# Designing a nanobody against an antibiotic biosynthesis monooxygenase

Target, from Desulfovibrionaceae: METICVHVLFEARPGFGDRLAKVLLRLQDNSRKDSGCLQYDMHRLPDDPDQFMLYERWESQELLDAHLGAEHLAGVQKEMADVLVDKPLITIWNPLKGE

Starting nanobody, numbered sequentially: QVQLQESGGGLVQAGGSLRLSCAASGSISSNGLMGWYRQAPGKQRELVAVILDDTTSYADSVKGRFTISRDNAKNTVYLQMDSLRPEDTAVYYCNAFWFFNPNADYWGQGTQVTVSS

Modelled complex:
Amino acid sequence: METICVHVLFEARPGFGDRLAKVLLRLQDNSRKDSGCLQYDMHRLPDDPDQFMLYERWESQELLDAHLGAEHLAGVQKEMADVLVDKPLITIWNPLKGE
Amino acid sequence: QVQLQESGGGLVQAGGSLRLSCAASGSISSNGLMGWYRQAPGKQRELVAVILDDTTSYADSVKGRFTISRDNAKNTVYLQMDSLRPEDTAVYYCNAFWFFNPNADYWGQGTQVTVSS
């Protein structure tokens, strides 16, 4: 099985960064408990408090798919609907292997 | 697999109203969002309104004038646009999406709304 890497950018509506941060920290805590989660780390842009970045690593595509169907994500999506400027930008990556 | 078809666009005078409809064929997950985007000539596409269950959200430029709603029996989402202004002129797109799954992002063909002064 190959590790799946995920990079996500979030943009809160102007002035909603602190509200988004609280939601994202809850998402982080819950996602780290989901089976197959190897890494799930939220970051905030230093010069724009309304922009955030998430980096994820998962043991397999199957476990990532199970995470995407988890009930705690559905709750987070409802909270984010009034806070985000637009859809998060999500990209999927493979690890770059040496040797 | 979801197909979306918009209708209800047209030419209207400033201060008037239009109601856009978006009929969905296929199954949208209970956690999926539906909404409306618009793109005016020479401008970036912008989010206008979204609905998920009982939760609605609007761009600041349309709050108080536009209302998003849905009829689950008809699998249809509506955008009621009141107090229209010339700056509301754009192609309006229906969109069904999920914040955490980039492969679940479906678009209609768009419907033109033109607001004359």

Every structure and binding outcome here comes from computation, not experiment.

## CDR3 and its neighboring loops

Design 1. What happens when the nanobody's Tyr58 goes to Trp, Phe97 to Tyr, Phe99 to Asp and Phe100 to Leu? On the target, Tyr58 grazes Arg13, Phe97 meets Lys87, and Phe99 and Phe100 cover nonpolar surface around Met80.

Prediction: It ranks much lower than the starting sequence, which remains the template for further mutations. No reliable pose emerges. Placing charged Asp against nonpolar surface may contribute.

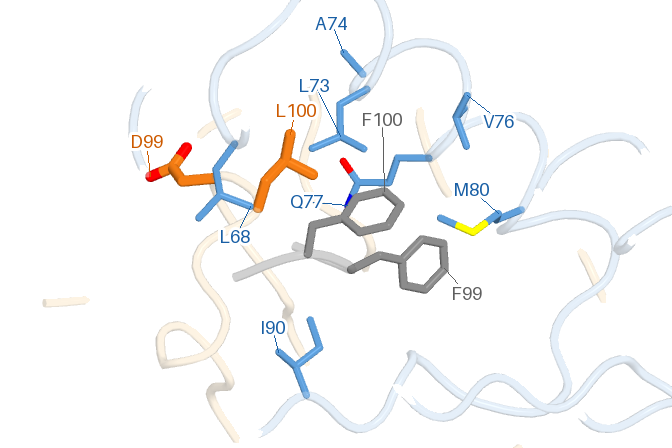
Phe100 to Leu and Phe99 to Asp near target Leu73, Gln77 and Met80, with old side chains gray, new ones orange and target residues blue. Only one of the repeated predictions is pictured each time, with dashes for its possible hydrogen bonds; some don't hold up in repeat predictions, and the text doesn't count them.

Design 2. What about Thr56 to Tyr, Trp98 to Phe, Phe99 to Ile and Asp105 to Thr? Thr56 brushes target Asp82, Trp98 rests on Ala74 and Gln77, Phe99 spans Gln77 to Pro88, and Asp105 pairs with Lys87.

Prediction: This design ranks lower, and its placement is uncertain. Losing both an aromatic ring and a salt bridge could be responsible.

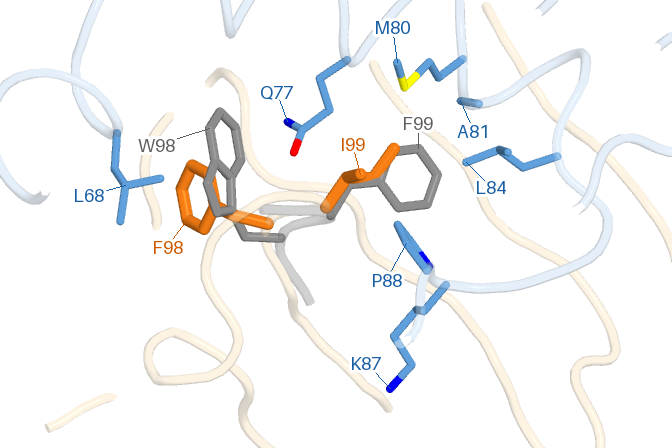
Phe99 to Ile and Trp98 to Phe near target Gln77, Met80 and Pro88.

Design 3. How do Leu33 to Ser, Leu52 to Val, Asp53 to Tyr and Asn101 to Phe fare? Both leucines touch target Gln77, Asp53 forms a salt bridge with Lys78, and Asn101 skims Ile90.

Prediction: Together they rank lower. Val52 meets target Gln77 and Ala81, Tyr53 meets Ala74 and Lys78, Phe101 reaches Leu68, and Asp54 takes over the salt bridge. However, Ser33 and Trp98 lose their packing on the helix, perhaps outweighing those gains.

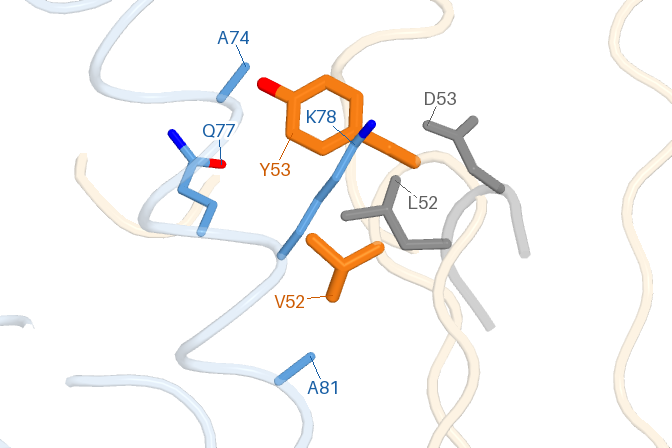
Leu52 to Val and Asp53 to Tyr beside target Ala74, Gln77, Lys78 and Ala81.

Design 4. What follows from Asn31 to Ser, Ser57 to Asn, Phe99 to Ile and Asp105 to Ser? Asn31 and Phe99 contact target Gln77, Ser57 hydrogen-bonds to the Ala81 backbone, and Asp105 pairs with Lys87.

Prediction: The design ranks far lower, without a dependable pose. It again alters both Phe99 and Asp105, though neither is isolated.

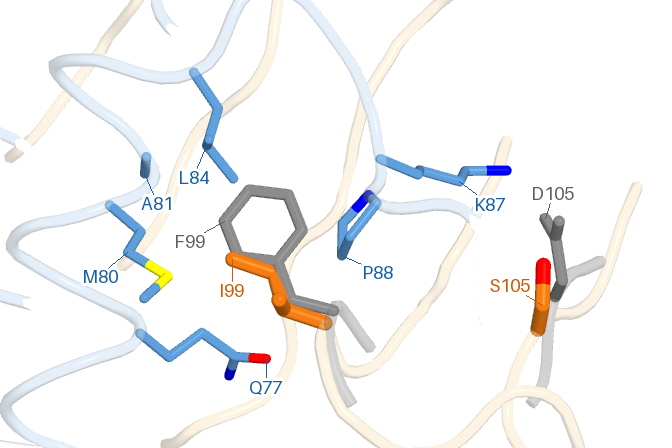
Phe99 to Ile and Asp105 to Ser near target Met80, Lys87 and Pro88.

Design 5. What does Pro102 to Asp do alone? This CDR3 proline lies against Ile90 on a target strand.

Prediction: It ranks much lower, and the model cannot place it confidently. Asp may free a loop that proline stiffens, or bring charge too near a nonpolar side chain.

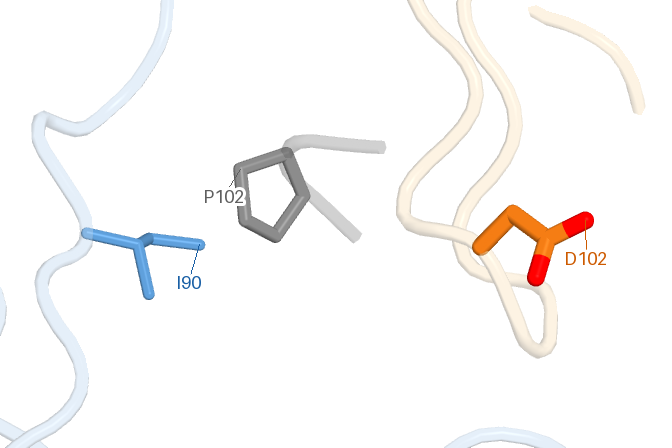
Pro102 to Asp beside target Ile90, overlaid on the template's pose.

## CDR1 and CDR2

Design 6. How does Asn31 to Asp fare? This CDR1 residue touches target Ala74 and makes a backbone hydrogen bond to Gln77.

Prediction: It ranks higher and becomes the template. Asp31 keeps both interactions, and Thr55 now meets target Asp82. The contacts do not clearly explain the gain.

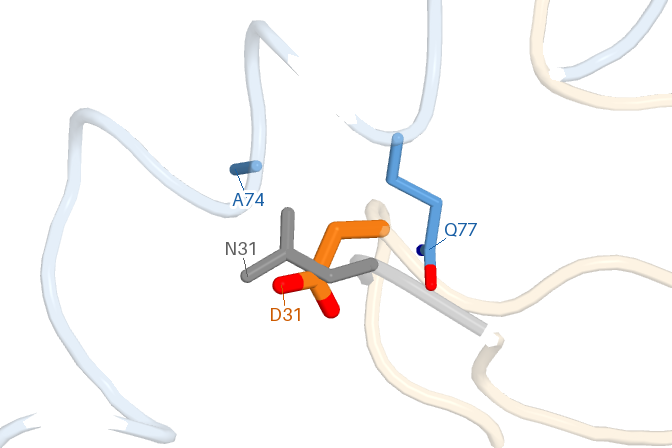
Asn31 to Asp beside target Ala74 and Gln77.

Design 7. And Thr55 to Val, in CDR2, where the threonine rests on target Asp82?

Prediction: Ranking higher, this becomes the new template. Val55 touches target Lys78, Ala81 and Asp82, while Asp54 gains a salt bridge to Lys78. Replacing a hydroxyl with a methyl probably suits Ala81 and the lysine's hydrocarbon stem.

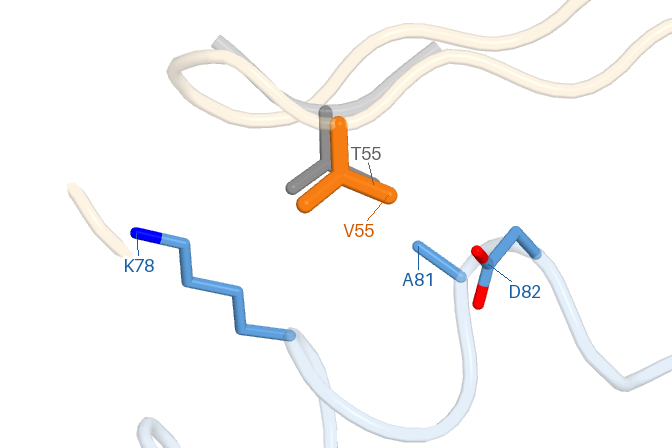
Thr55 to Val beside target Lys78, Ala81 and Asp82.

Design 8. What comes of Tyr58 to Phe? The tyrosine only grazes target Arg13.

Prediction: The rank is about the same, so the template stays. Phe58 is equally peripheral, suggesting the hydroxyl contributes little.

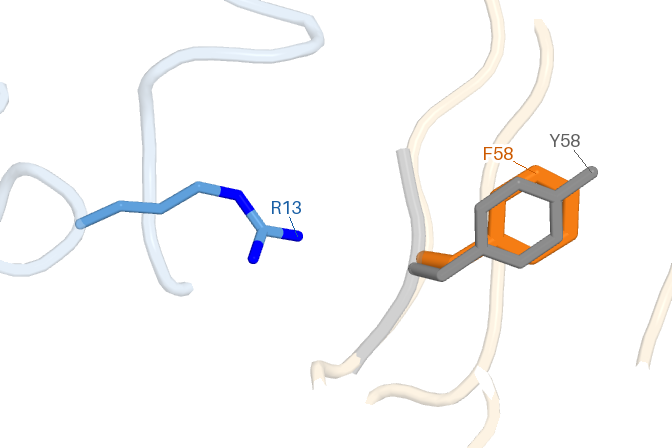
Tyr58 to Phe near target Arg13.

Design 9. How does Asp53 to Glu compare? The aspartate leans on target Lys78 and pairs with its charge.

Prediction: It ranks level with the template and is not kept. Glu53 preserves both interactions, and Ser57 adds a hydrogen bond to target Arg13. The flexible lysine seems to accommodate either acid.

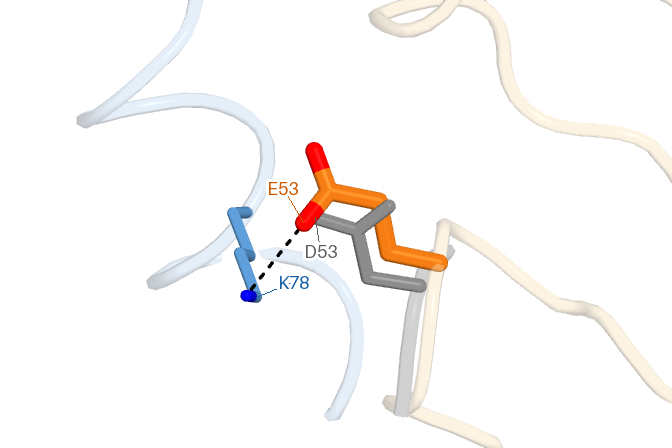
Asp53 to Glu beside target Lys78.

## The nonpolar patch and its charged rim

Design 10. What is the effect of Phe100 to Leu alone? The ring contacts target Phe10, Leu27, Leu73, Val76 and Met80.

Prediction: The design ranks lower. Leu100 no longer reaches target Val76, and Val55 and Ser57 lose touch with Asp82. Leucine probably fills the patch less completely in this template.

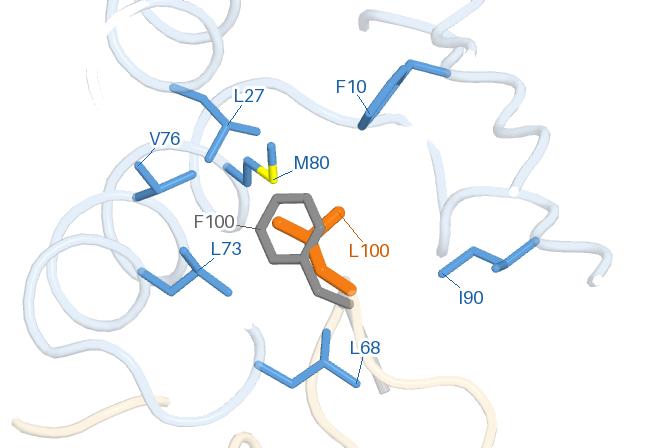
Phe100 to Leu among target Phe10, Leu27, Leu73, Val76 and Met80.

Design 11. What if Tyr58, at the fringe of target Arg13, goes to Glu?

Prediction: The rank hardly moves, and Tyr stays. Despite its opposite charge, Glu58 forms no salt bridge with the arginine, perhaps because it is poorly placed to reach it.

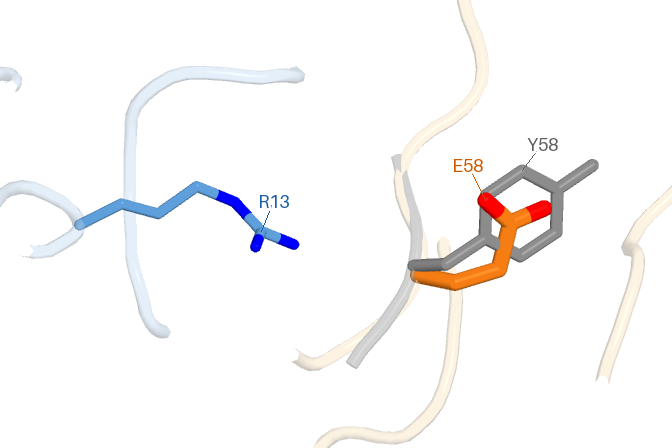
Tyr58 to Glu near target Arg13.

Design 12. What about Thr56 to Arg, Asn95 to Glu, Trp98 to Gln and Phe100 to Ile? Thr56 skims target Asp82, Asn95 hydrogen-bonds to Lys87, Trp98 touches Gln77, and Phe100 occupies the nonpolar patch.

Prediction: This combination ranks far lower and yields no trustworthy pose. The new charges look complementary on paper, but there are no reliable contacts to explain the drop.

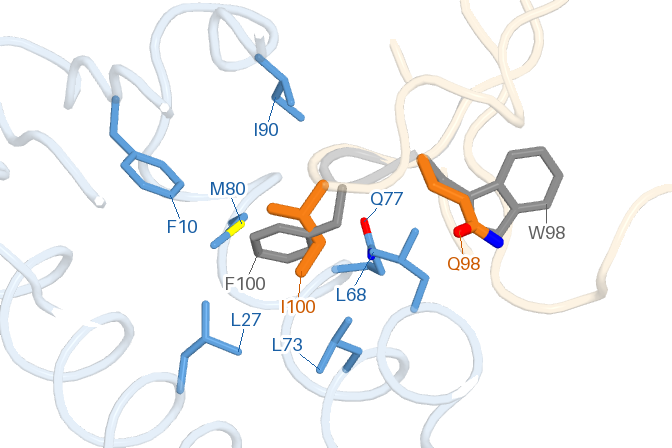
Phe100 to Ile and Trp98 to Gln near target Phe10, Gln77 and Met80.

Design 13. What does Asp105 to Ser do by itself? This CDR3 aspartate forms a salt bridge with target Lys87.

Prediction: It ranks much lower. Ser105 scarcely reaches the lysine. Ser57 gains a hydrogen bond to the target's Ala81 backbone, but it and Val55 leave Asp82. The lost charge pair is the likeliest cause.

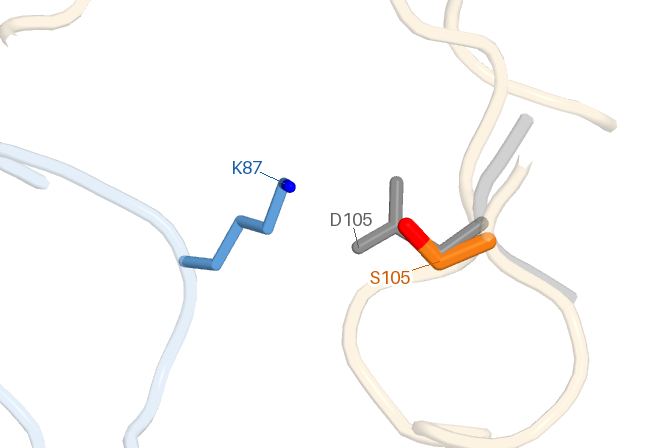
Asp105 to Ser beside target Lys87.

Design 14. And Phe99 to Val? The ring touches target Gln77, Met80, Ala81, Leu84, Lys87 and Pro88, while its backbone hydrogen-bonds to Gln77.

Prediction: Valine ranks lower. It keeps the hydrogen bond but packs only against target Gln77 and Pro88, and framework Leu47 loses target Asp86. Val appears too small to span this surface.

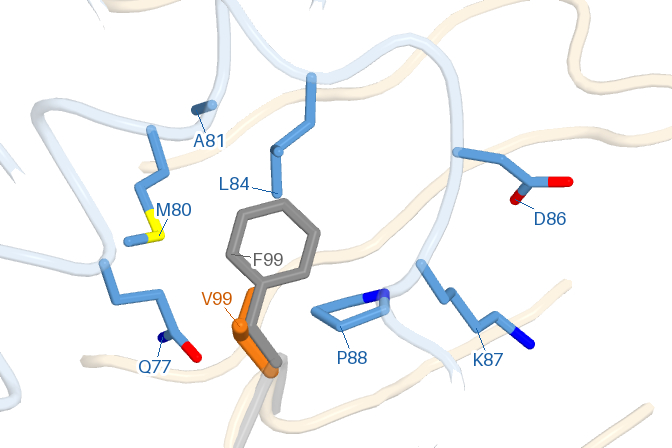
Phe99 to Val among target Gln77, Met80, Leu84 and Pro88.

## Across the loops

Design 15. How do Leu52 to Phe, Tyr58 to Asp, Phe99 to Leu and Phe100 to Leu combine? Leu52 touches target Gln77 and Lys78, Tyr58 brushes Arg13, and the phenylalanines flank Met80.

Prediction: They rank far lower. Phe52 loses target Gln77, Leu99 loses Lys87 and Leu100 loses Val76, while Asp58 stays peripheral. These small packing losses may add up.

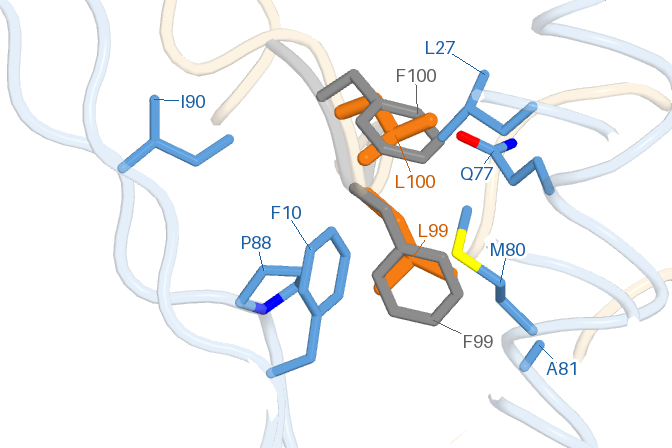
Phe99 to Leu and Phe100 to Leu near target Phe10, Met80 and Pro88.

Design 16. What follows from Ser57 to Asn, Trp98 to Lys, Phe100 to Leu and Ala104 to Ile? Ser57 touches target Asp82, Trp98 rests on Gln77, Phe100 sits in the nonpolar patch, and Ala104 has no lasting contact.

Prediction: The design ranks higher and becomes the template. Asn57 meets target Arg13 and hydrogen-bonds to the backbone of Ala81 and Asp82. Leu100 contacts Phe10, Met80 and Pro88, Lys98 only skims Gln77, and Ile104 makes no steady contact. Asp31 loses its hydrogen bond and Pro102 leaves target Ile90. Since Leu100 ranked lower alone, its companions presumably compensate or change its fit, but none can be credited individually.

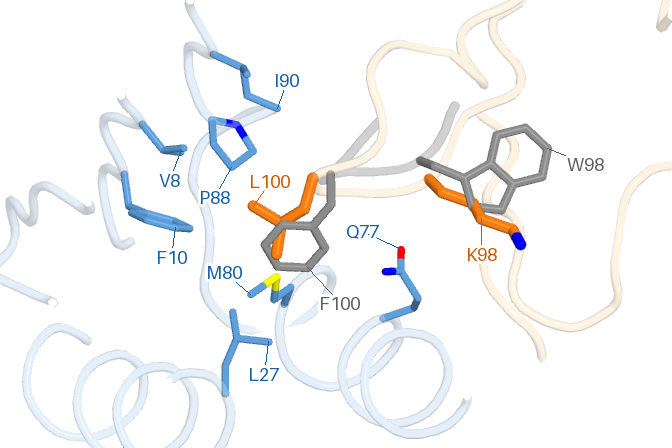
Phe100 to Leu and Trp98 to Lys near target Phe10, Gln77, Met80 and Pro88.

Design 17. What about Asp31 to Ser, Asp53 to Trp, Asp54 to Trp and Phe97 to Tyr? Asp31 touches target Ala74, Asp53 and Asp54 pair with Lys78, and Phe97 lies against Lys87.

Prediction: It ranks much lower, with no convincing pose. Replacing the lysine's acidic partners with bulky rings is a plausible cause.

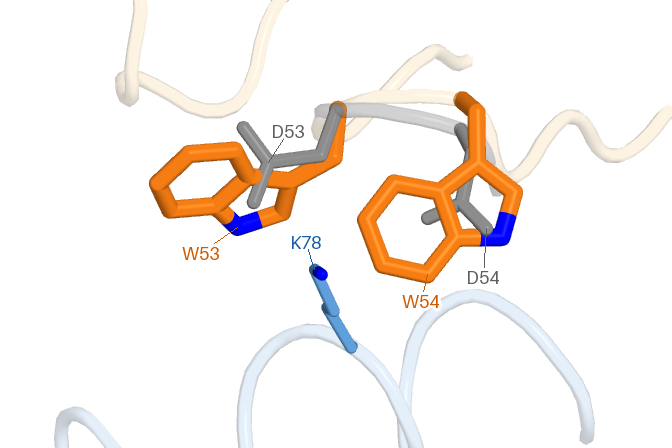
Asp53 to Trp and Asp54 to Trp beside target Lys78, overlaid on the template's pose.

## What this target wants

Design 16 is the best overall, ranking far higher than the start with a confidently predicted interface. It carries Asp31, Val55, Asn57, Lys98, Leu100 and Ile104.

Final sequence: QVQLQESGGGLVQAGGSLRLSCAASGSISSDGLMGWYRQAPGKQRELVAVILDDVTNYADSVKGRFTISRDNAKNTVYLQMDSLRPEDTAVYYCNAFKFLNPNIDYWGQGTQVTVSS

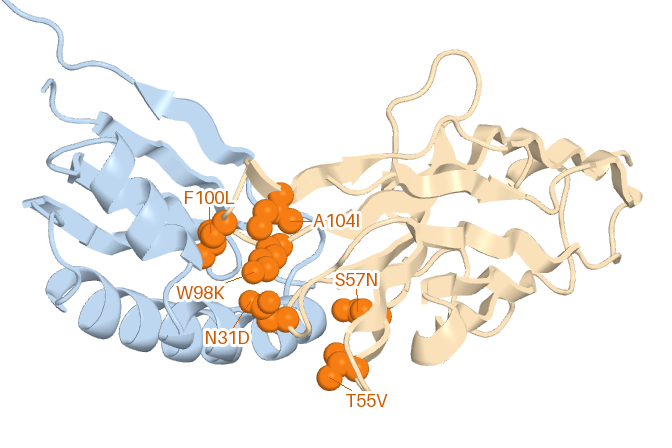
The final complex, with the target pale blue, the nanobody pale orange and changed side chains as orange spheres.

The predictions favor a nonpolar CDR3 center around target Met80: Phe at nanobody position 99, and Phe at 100 or, with design 16's other mutations, Leu. They also favor acids facing the target's lysines, with Asp105 at Lys87, and Asp or Glu at 53 plus Asp54 at Lys78.

Along the target helix, Asp31 and the small, nonpolar Val55 each improve the modelled ranking. Asn57 offers hydrogen bonds to the target backbone, though its separate benefit is untested. Position 58 accepts Tyr, Phe or Glu about equally.

The predictions argue against shrinking Phe99, neutralizing Asp105 or replacing Pro102 with Asp and, less certainly, against trading the CDR2 acids for bulky aromatics.